# Reading the interface between a minibinder and a DNA-packaging protein

The starting design was an 83-residue minibinder that laid two helices against a mostly helical surface of a DNA-packaging protein from Eubacteriales. Every structure and binding effect described here was computed, not measured.

Target sequence: MIEQIKLSMRISHDKLDNDIDANINACLCDLSRVGVATAGKENDPLIVKSAEFYCKWQYNYDGSADRYERAYVALRDSLSLCGDYNAK

Starting binder: SPEELKREAEIFERNARRVLKILLEEAENEPDPDLRDEAYESLREVAEELRALLEKAEDAVAPSGSADSQSYLELRILQDFEQ

Here is the predicted structure of the unmutated complex.
């Protein structure tokens, strides 16, 4: 997961890895807060995309934090409505 | 309740469209052609996943009408992607 997020943000070094990892964990906690099951889904394309949006939001990627916040919230809320992501 | 499931599917579709619009804008604004190609592939993958989830949600609400909703979302995404 972190390698895909670093690629999407054009980060080629490891100096931010601990901070990015903390933001990934914050994202997974927020997803869990709204009922999205994340355990074992670290390679799920929609969970990975959620974390990408979340990190781009937190780091104001390209000066577009507002856009990435909206993208994150929309994807998070979509996943919260899916039975596949809210285990039985 | 069938009414609650219908409302949830409509909210899902609205939110899914917003996500796909933002991904399309990201790809269209990427100046590096190799990264732009990767952004379009990511868009296609996400669109396929969201379409499959929307199809399941609409089948739960109205199995007889699900094909029209699936076609609409897929056509709108493919039309935007091809531009």
């Amino acid at each position: 997961m972190i390698e895909q997020i670093k690629l999407s943000m054009r980060i080629s070094h490891d100096k931010l890895d601990n901070d990015i990892d903390a933001n990934i964990n914050a994202c997974l906690c927020d997803l869990s807060r709204v009922g999205v099951a994340t355990a074992g889904k670290e390679n799920d394309p929609l969970i990975v995309k959620s974390a990408e949006f979340y990190c781009k939001w937190q780091y104001n990627y390209d000066g577009s934090a507002d856009r990435y916040e909206r993208a994150y919230v929309a994807l998070r809320d979509s996943l919260s409505l899916c039975g596949d992501y809210n285990a039985k | 309740s069938p009414e609650e499931l219908k409302r949830e599917a409509e909210i899902f579709e609205r939110n899914a469209r917003r996500v796909l619009k933002i991904l399309l804008e990201e790809a269209e604004n990427e100046p590096d052609p190799d990264l732009r190609d990767e952004a379009y592939e990511s868009l296609r993958e996400v669109a396929e996943e969201l379409r499959a989830l929307l199809e399941k949600a609409e089948d739960a609400v109205a199995p007889s009408g699900s094909a029209d909703s699936q076609s609409y979302l897929e056509l709108r995404i493919l039309q935007d992607f091809e531009q």

On the binder's first helix, Phe12 rested on target Ser78 and Cys82, Val19 sat against target Phe53, Ala74 and Leu75, and Leu23 met target Lys49 and Phe53. On the second, Val46 and Leu50 covered target Leu46. Binder Glu25, Glu26, Glu30 and Lys56 formed salt bridges with target Arg67, Lys56, Arg10 and Asp84, respectively.

A script chose the changes, applying each set to the running best.

## 1. R18F, V19A, E25K

My read on R18F, V19A and E25K was a predicted loss in affinity, so the starting design stayed. On the first helix, Ala19 only grazed target Phe53, giving up valine's contacts with Ala74 and Leu75, and Lys25 lost the salt bridge to target Arg67. Position 18 shifted from target Ala74 to Arg70 and Ala71, apparently without making up the difference.

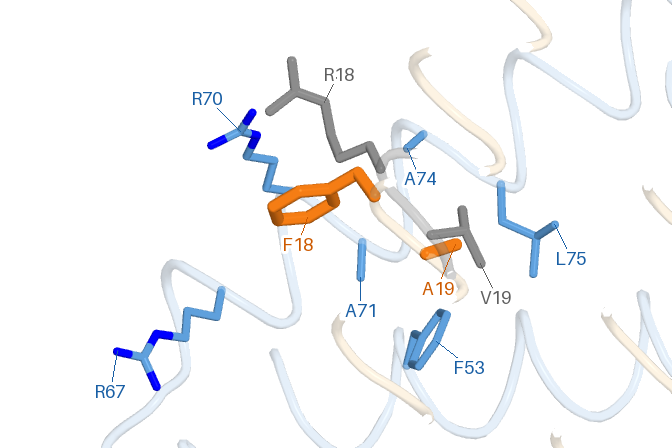
R18F and V19A near target Phe53, Arg70, Ala71 and Ala74, with old side chains gray, new ones orange and target residues blue. Throughout, dashed lines are the polar contacts of just the one model drawn; the text follows the consensus of the predictions, so the two can differ.

## 2. A16Q, E30D, E45A

The predicted effect of A16Q, E30D and E45A on affinity was strongly detrimental. The variant could not be placed reliably on the target. Previously, Ala16 had brushed target Ser78, Glu30 had paired with target Arg10, and Glu45 had touched target Pro45. Glutamine may have crowded the interface, but the changes were not separated.

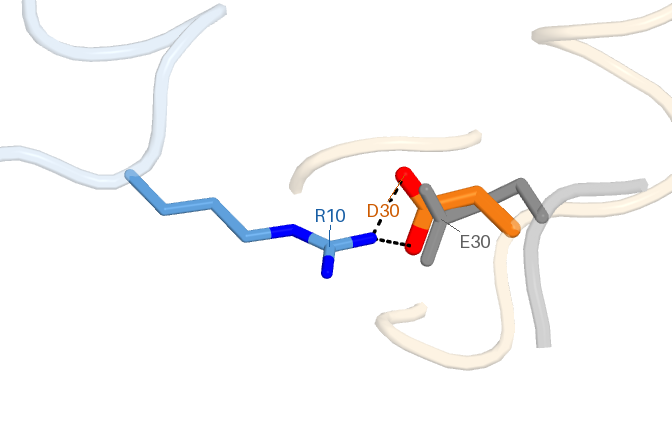
E30D beside target Arg10.

## 3. V19W, L50I

Under V19W and L50I, interaction with the target was predicted to be heavily disfavoured. No dependable bound arrangement emerged. Tryptophan was plausibly too large for valine's place against target Phe53, Ala74 and Leu75, although isoleucine's different branching could also have disturbed the second helix's contact with target Leu46.

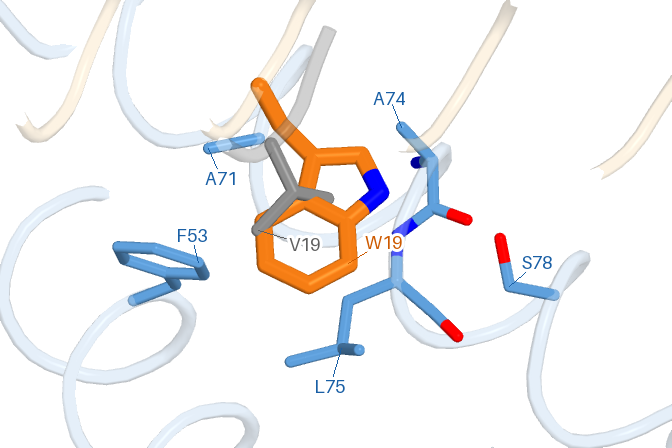
V19W overlaid on the earlier pose, near target Phe53, Ala74 and Leu75.

## 4. N15L, A57M

The call for N15L and A57M was that predicted binding went up, and both were carried forward. Asn15 had touched target Ala74, whereas leucine also reached Asp77 and Ser78. On the second helix, Met57 met target Leu81, where alanine had made no lasting contact. Either change could have helped by burying more nonpolar surface.

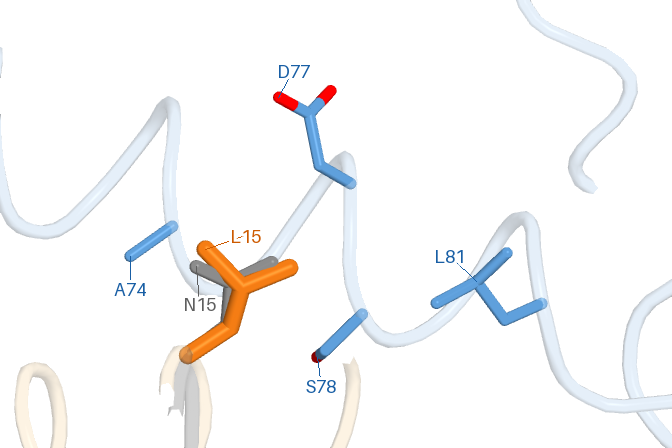
N15L beside target Ala74, Asp77, Ser78 and Leu81.

## 5. L15M, I22Q, L23R

After L15M, I22Q and L23R, the binder showed a large predicted loss in affinity relative to the running best. Its placement became uncertain. Leu15 had covered the area around target Ala74, Ile22 had met target Arg67, Arg70 and Ala71, and Leu23 had touched target Lys49 and Phe53. Burying polar groups here was probably costly, especially an arginine beside a lysine.

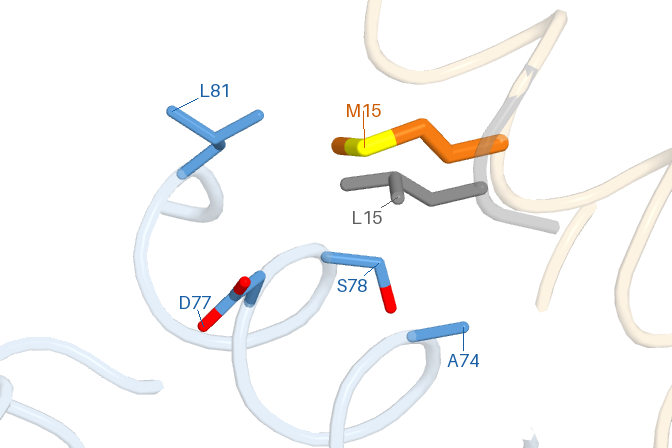
L15M overlaid on the earlier pose, near target Ala74, Asp77 and Ser78.

## 6. I11R, I22V, E38R

With I11R, I22V and E38R, the binder was predicted to bind more readily, and it became the running best. Arg11 kept isoleucine's contact with target Leu81 and added a salt bridge to Asp77. Arginine can do both because its charge sits at the end of a hydrocarbon stem. Val22 exchanged target Arg70 for the aromatic Phe53 and Tyr68, while Arg38 newly reached target Leu7. No single change could be credited.

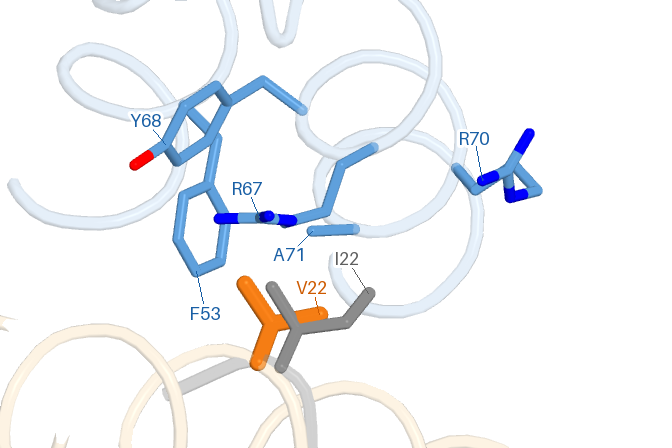
I22V among target Phe53, Arg67, Tyr68, Arg70 and Ala71.

## 7. V19D, L35A, L50A

I read V19D, L35A and L50A as a steep loss in predicted affinity. The complex had no trustworthy geometry. Aspartate would have put a charge against nonpolar target Phe53 and Leu75, while the alanines shortened side chains that had rested on target Arg10 and Leu46.

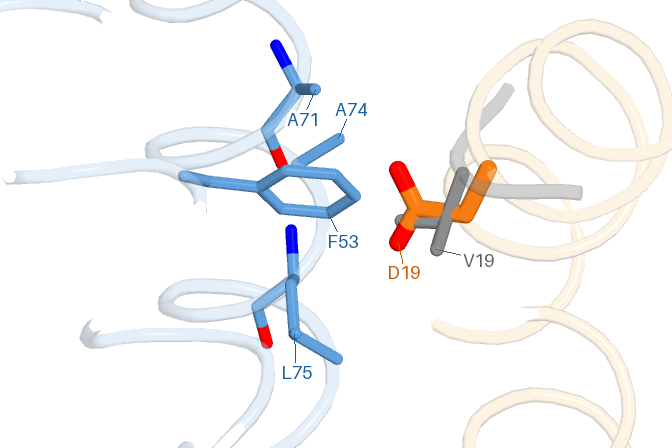
V19D overlaid on the earlier pose, near target Phe53, Ala74 and Leu75.

## 8. E30D, D32N, K56R

The computed effect of E30D, D32N and K56R on affinity was detrimental. In the binder's loop, Asp30 still paired with target Arg10 and position 32 still had no steady partner. On the second helix, Arg56 preserved the bridge to target Asp84. The contacts did not explain this loss.

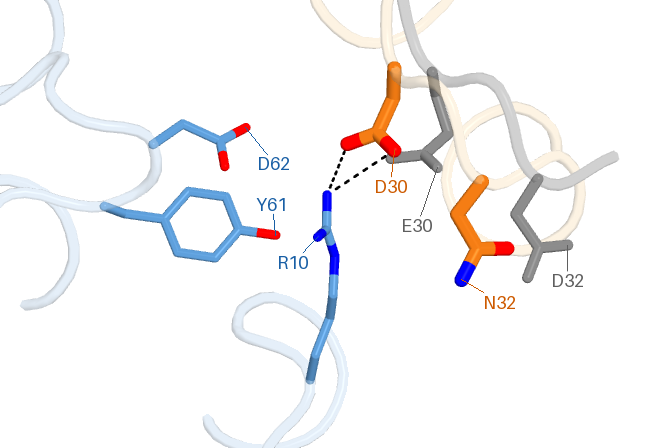
E30D and D32N near target Arg10, Tyr61 and Asp62.

## 9. F12D, E30D

Under F12D and E30D, the modelled interaction was strongly disfavoured. The binder found no convincing position. Replacing the ring that had covered target Ser78 and Cys82 with a small, charged group probably cost packing, though shortening the acid facing target Arg10 may have contributed.

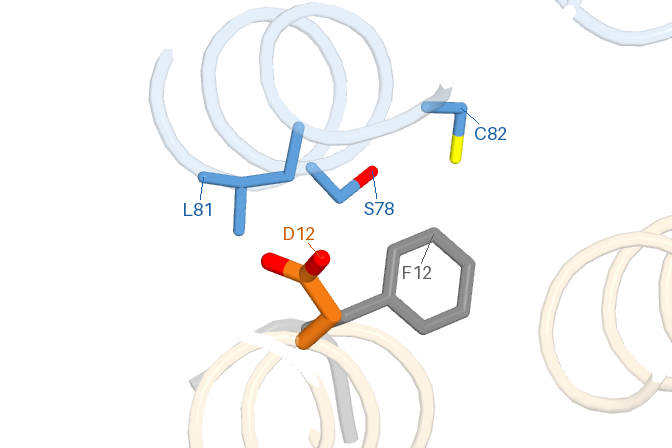
F12D overlaid on the earlier pose, near target Ser78, Leu81 and Cys82.

## 10. L23A, E45D, V46L

For L23A, E45D and V46L, the call was that predicted binding fell sharply. Ala23 no longer reached target Lys49 or Phe53, and Asp45 lost target Pro45. The binder's new Leu46 kept target Lys49 but lost target Leu46, despite being larger than valine. Thinner packing along both helices was the likely cause.

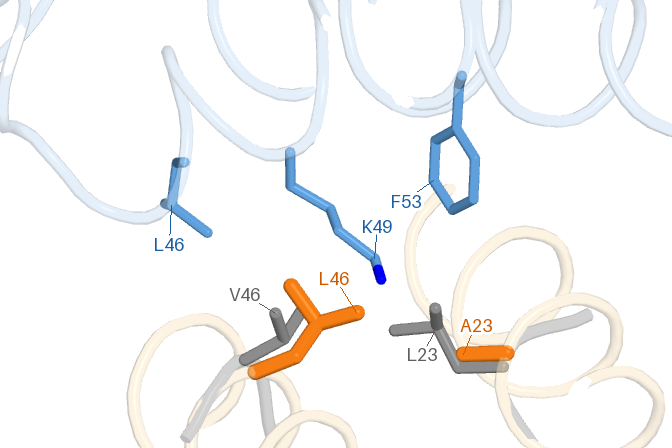
V46L and L23A near target Leu46, Lys49 and Phe53.

## 11. E8A, L15Y, E30K

After E8A, L15Y and E30K, predicted affinity lay far below that of the running best. Lys30 replaced the salt bridge to target Arg10 with a nearby like charge. Tyr15 added contact with target Leu81, which position 8 still only skimmed, but binder Arg11 lost its bridge to target Asp77. The electrostatic costs seemed to outweigh the added packing.

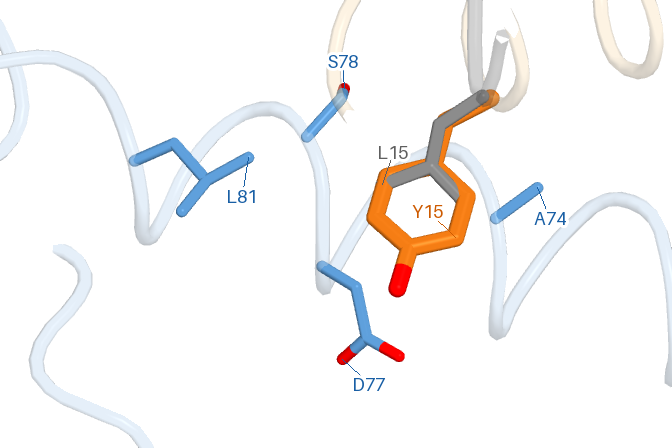
L15Y beside target Ala74, Asp77, Ser78 and Leu81.

## 12. E8Y, E30K, R38F

Carrying E8Y, E30K and R38F, the binder was expected to bind less readily. Tyr8 settled onto target Leu81, but Lys30 gave up target Arg10 and merely brushed Tyr61. Phe38 kept little of arginine's contact with target Leu7, and binder Val46 lost target Leu46. The broken salt bridge was again a plausible contributor.

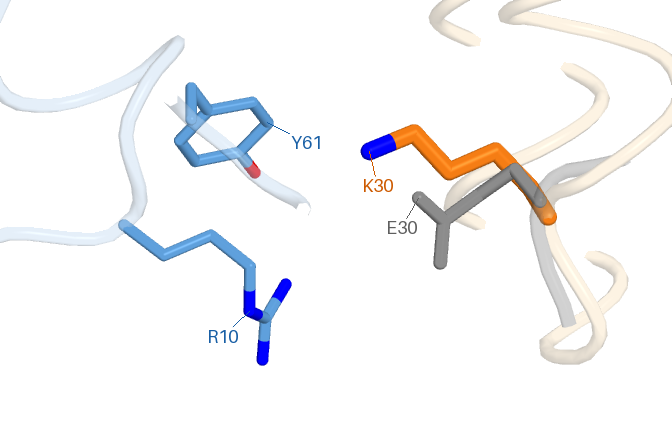
E30K near target Arg10 and Tyr61.

## 13. F12H, E26R, E49D

My read on F12H, E26R and E49D was a large loss in computed affinity. No reliable pose remained. Glu26 had paired with target Lys56 and hydrogen-bonded to target Tyr68, a setting that arginine probably suited poorly. Histidine also made the ring facing target Cys82 more polar, and aspartate shortened the reach toward target Pro45 and Leu46.

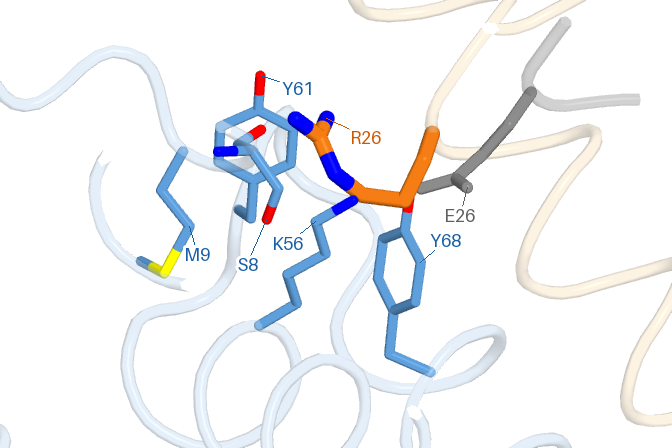
E26R overlaid on the earlier pose, near target Lys56, Tyr61 and Tyr68.

## 14. F12I, L15F

The expected effect of F12I and L15F on affinity was severely detrimental. Ile12 touched target Leu81 instead of Ser78 and Cys82, while Phe15 kept leucine's partners. Binder Arg11 lost both target Asp77 and Leu81, and new contacts elsewhere, including binder Arg18 with target Arg70, apparently did not compensate. Both changes were hydrophobic, which suggested that shape mattered here too.

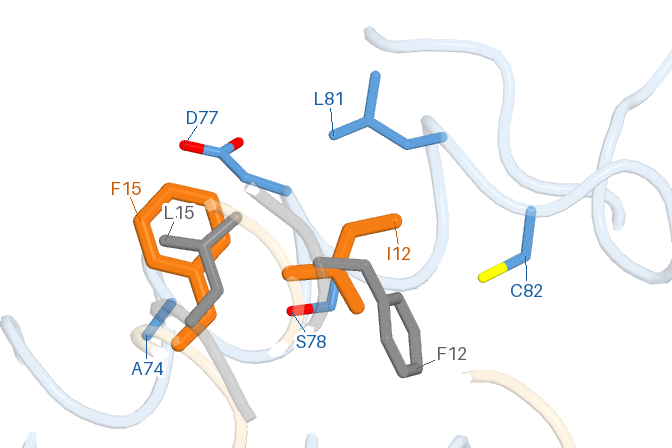
L15F and F12I near target Asp77, Ser78, Leu81 and Cys82.

## 15. R18M, V19R, L53M

Under R18M, V19R and L53M, binding was predicted to be greatly disfavoured. The binder's position was unresolved. Arg19 would have brought both bulk and charge to the patch around target Phe53. The methionines, replacing a glancing contact with target Ala74 and leucine's packing against target Cys82, Asp84 and Tyr85, could not be judged separately.

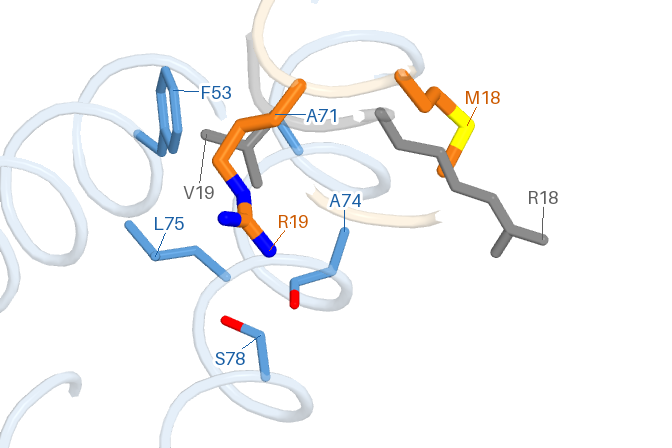
V19R and R18M overlaid on the earlier pose, near target Phe53, Ala74 and Leu75.

## 16. L15Y, V19Y, V46D

The call for L15Y, V19Y and V46D was that modelled binding went far down. No credible docking emerged. The tyrosines may have crowded the first helix around target Ala74, while Asp46 put a charge where valine had covered target Leu46. Any attraction to nearby target Lys49 appeared insufficient.

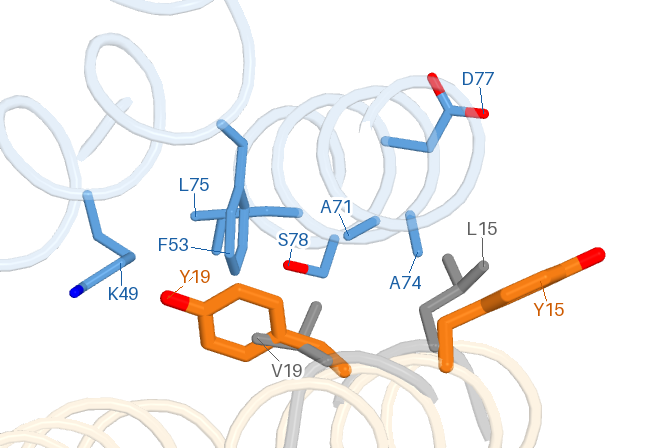
V19Y and L15Y overlaid on the earlier pose, near target Phe53, Ala74, Leu75 and Asp77.

## 17. R18Q, R36A, A62E

After R18Q, R36A and A62E, predicted affinity was about level with the running best, which was retained. Gln18 rested on target Ala74, which arginine had only grazed. Binder positions 36 and 62 had no stable target contacts before or after, consistent with the small difference.

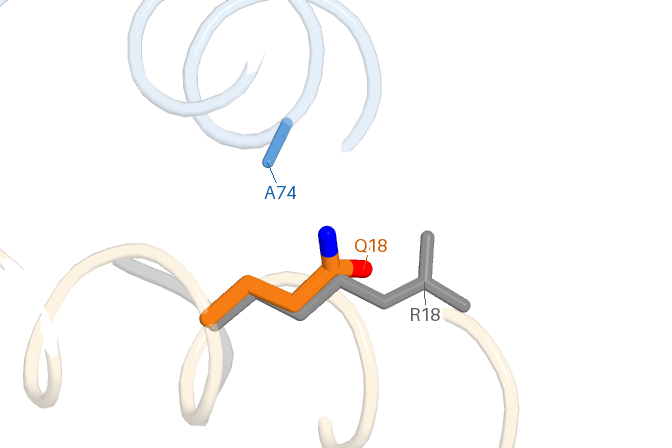
R18Q beside target Ala74.

## 18. E8K, R18Q, L35R

With E8K, R18Q and L35R, the binder was predicted to engage the target more readily, and all three were carried forward. On the second helix, Arg35 kept leucine's packing against target Arg10 and added hydrogen bonds to the backbone of target Leu7 and Ser8. These may have outweighed the repulsion between the arginines. Gln18 again met target Ala74, and Lys8, like glutamate, hardly reached target Leu81. The contacts pointed to Arg35, but no variant isolated it.

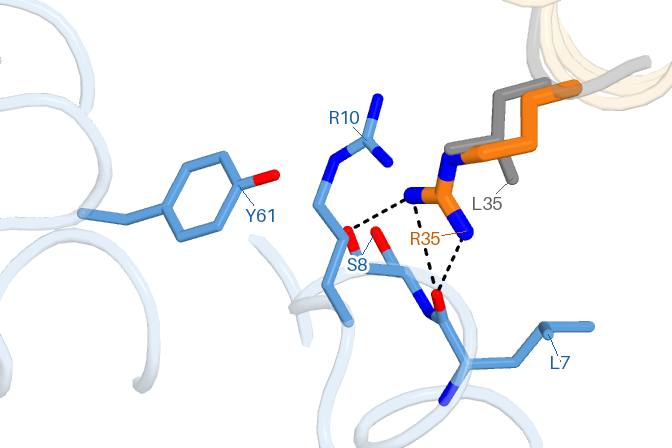
L35R near target Leu7, Ser8, Arg10 and Tyr61.

## 19. K6Q, V46I

I read K6Q and V46I as making no real difference to predicted affinity, and neither was kept. Ile46 retained valine's contacts with target Leu46 and Lys49 and added Pro45, while binder position 6 stayed out of the interface. The extra contact brought no evident benefit.

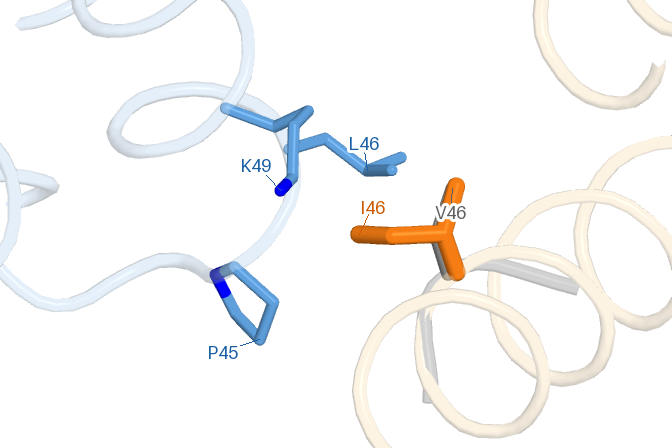
V46I beside target Pro45, Leu46 and Lys49.

## The final design

Variant 18 was the overall best, with predicted binding far better than at the start. It carried E8K, I11R, N15L, R18Q, I22V, L35R, E38R and A57M. Its interface was confidently modelled, although the earlier contacts of binder Arg38 and Met57 no longer featured in it.

Final binder: SPEELKRKAERFERLARQVLKVLLEEAENEPDPDRRDRAYESLREVAEELRALLEKMEDAVAPSGSADSQSYLELRILQDFEQ

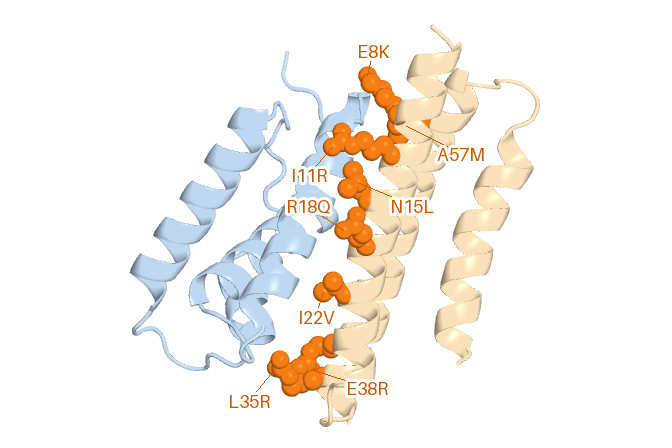
The final complex, with the target pale blue, the binder pale orange and side chains that differ from the start as orange spheres.

## What this target wants from a binder

The predictions favoured a closely fitted nonpolar face. On the binder's first helix, this meant Phe12 over target Ser78 and Cys82, Leu15 beside target Ala74, compact Val22 at target Tyr68, and Val19 and Leu23 against target Phe53. On the second, it meant valine or isoleucine at 46 and leucine at 50 over target Leu46, with Leu53 at target Cys82 and Tyr85.

Around that face, they favoured complementary charges: binder Glu25, Glu26 and Glu30 opposite target Arg67, Lys56 and Arg10, and binder Arg11 and Lys56 opposite target Asp77 and Asp84. A long hydrogen-bond donor at binder position 35 appeared to suit the target backbone at Leu7 and Ser8.

Because changes always came in groups, each positional lesson remained an inference. With that limit, the predictions argued against shrinking or charging binder Leu23, replacing Phe12, putting aromatic rings at 15, reversing the charge at 25, 26 or 30, or shortening Glu30. The most repeated warning concerned binder Val19, where every variant with a smaller, bulkier or charged side chain was predicted to bind worse.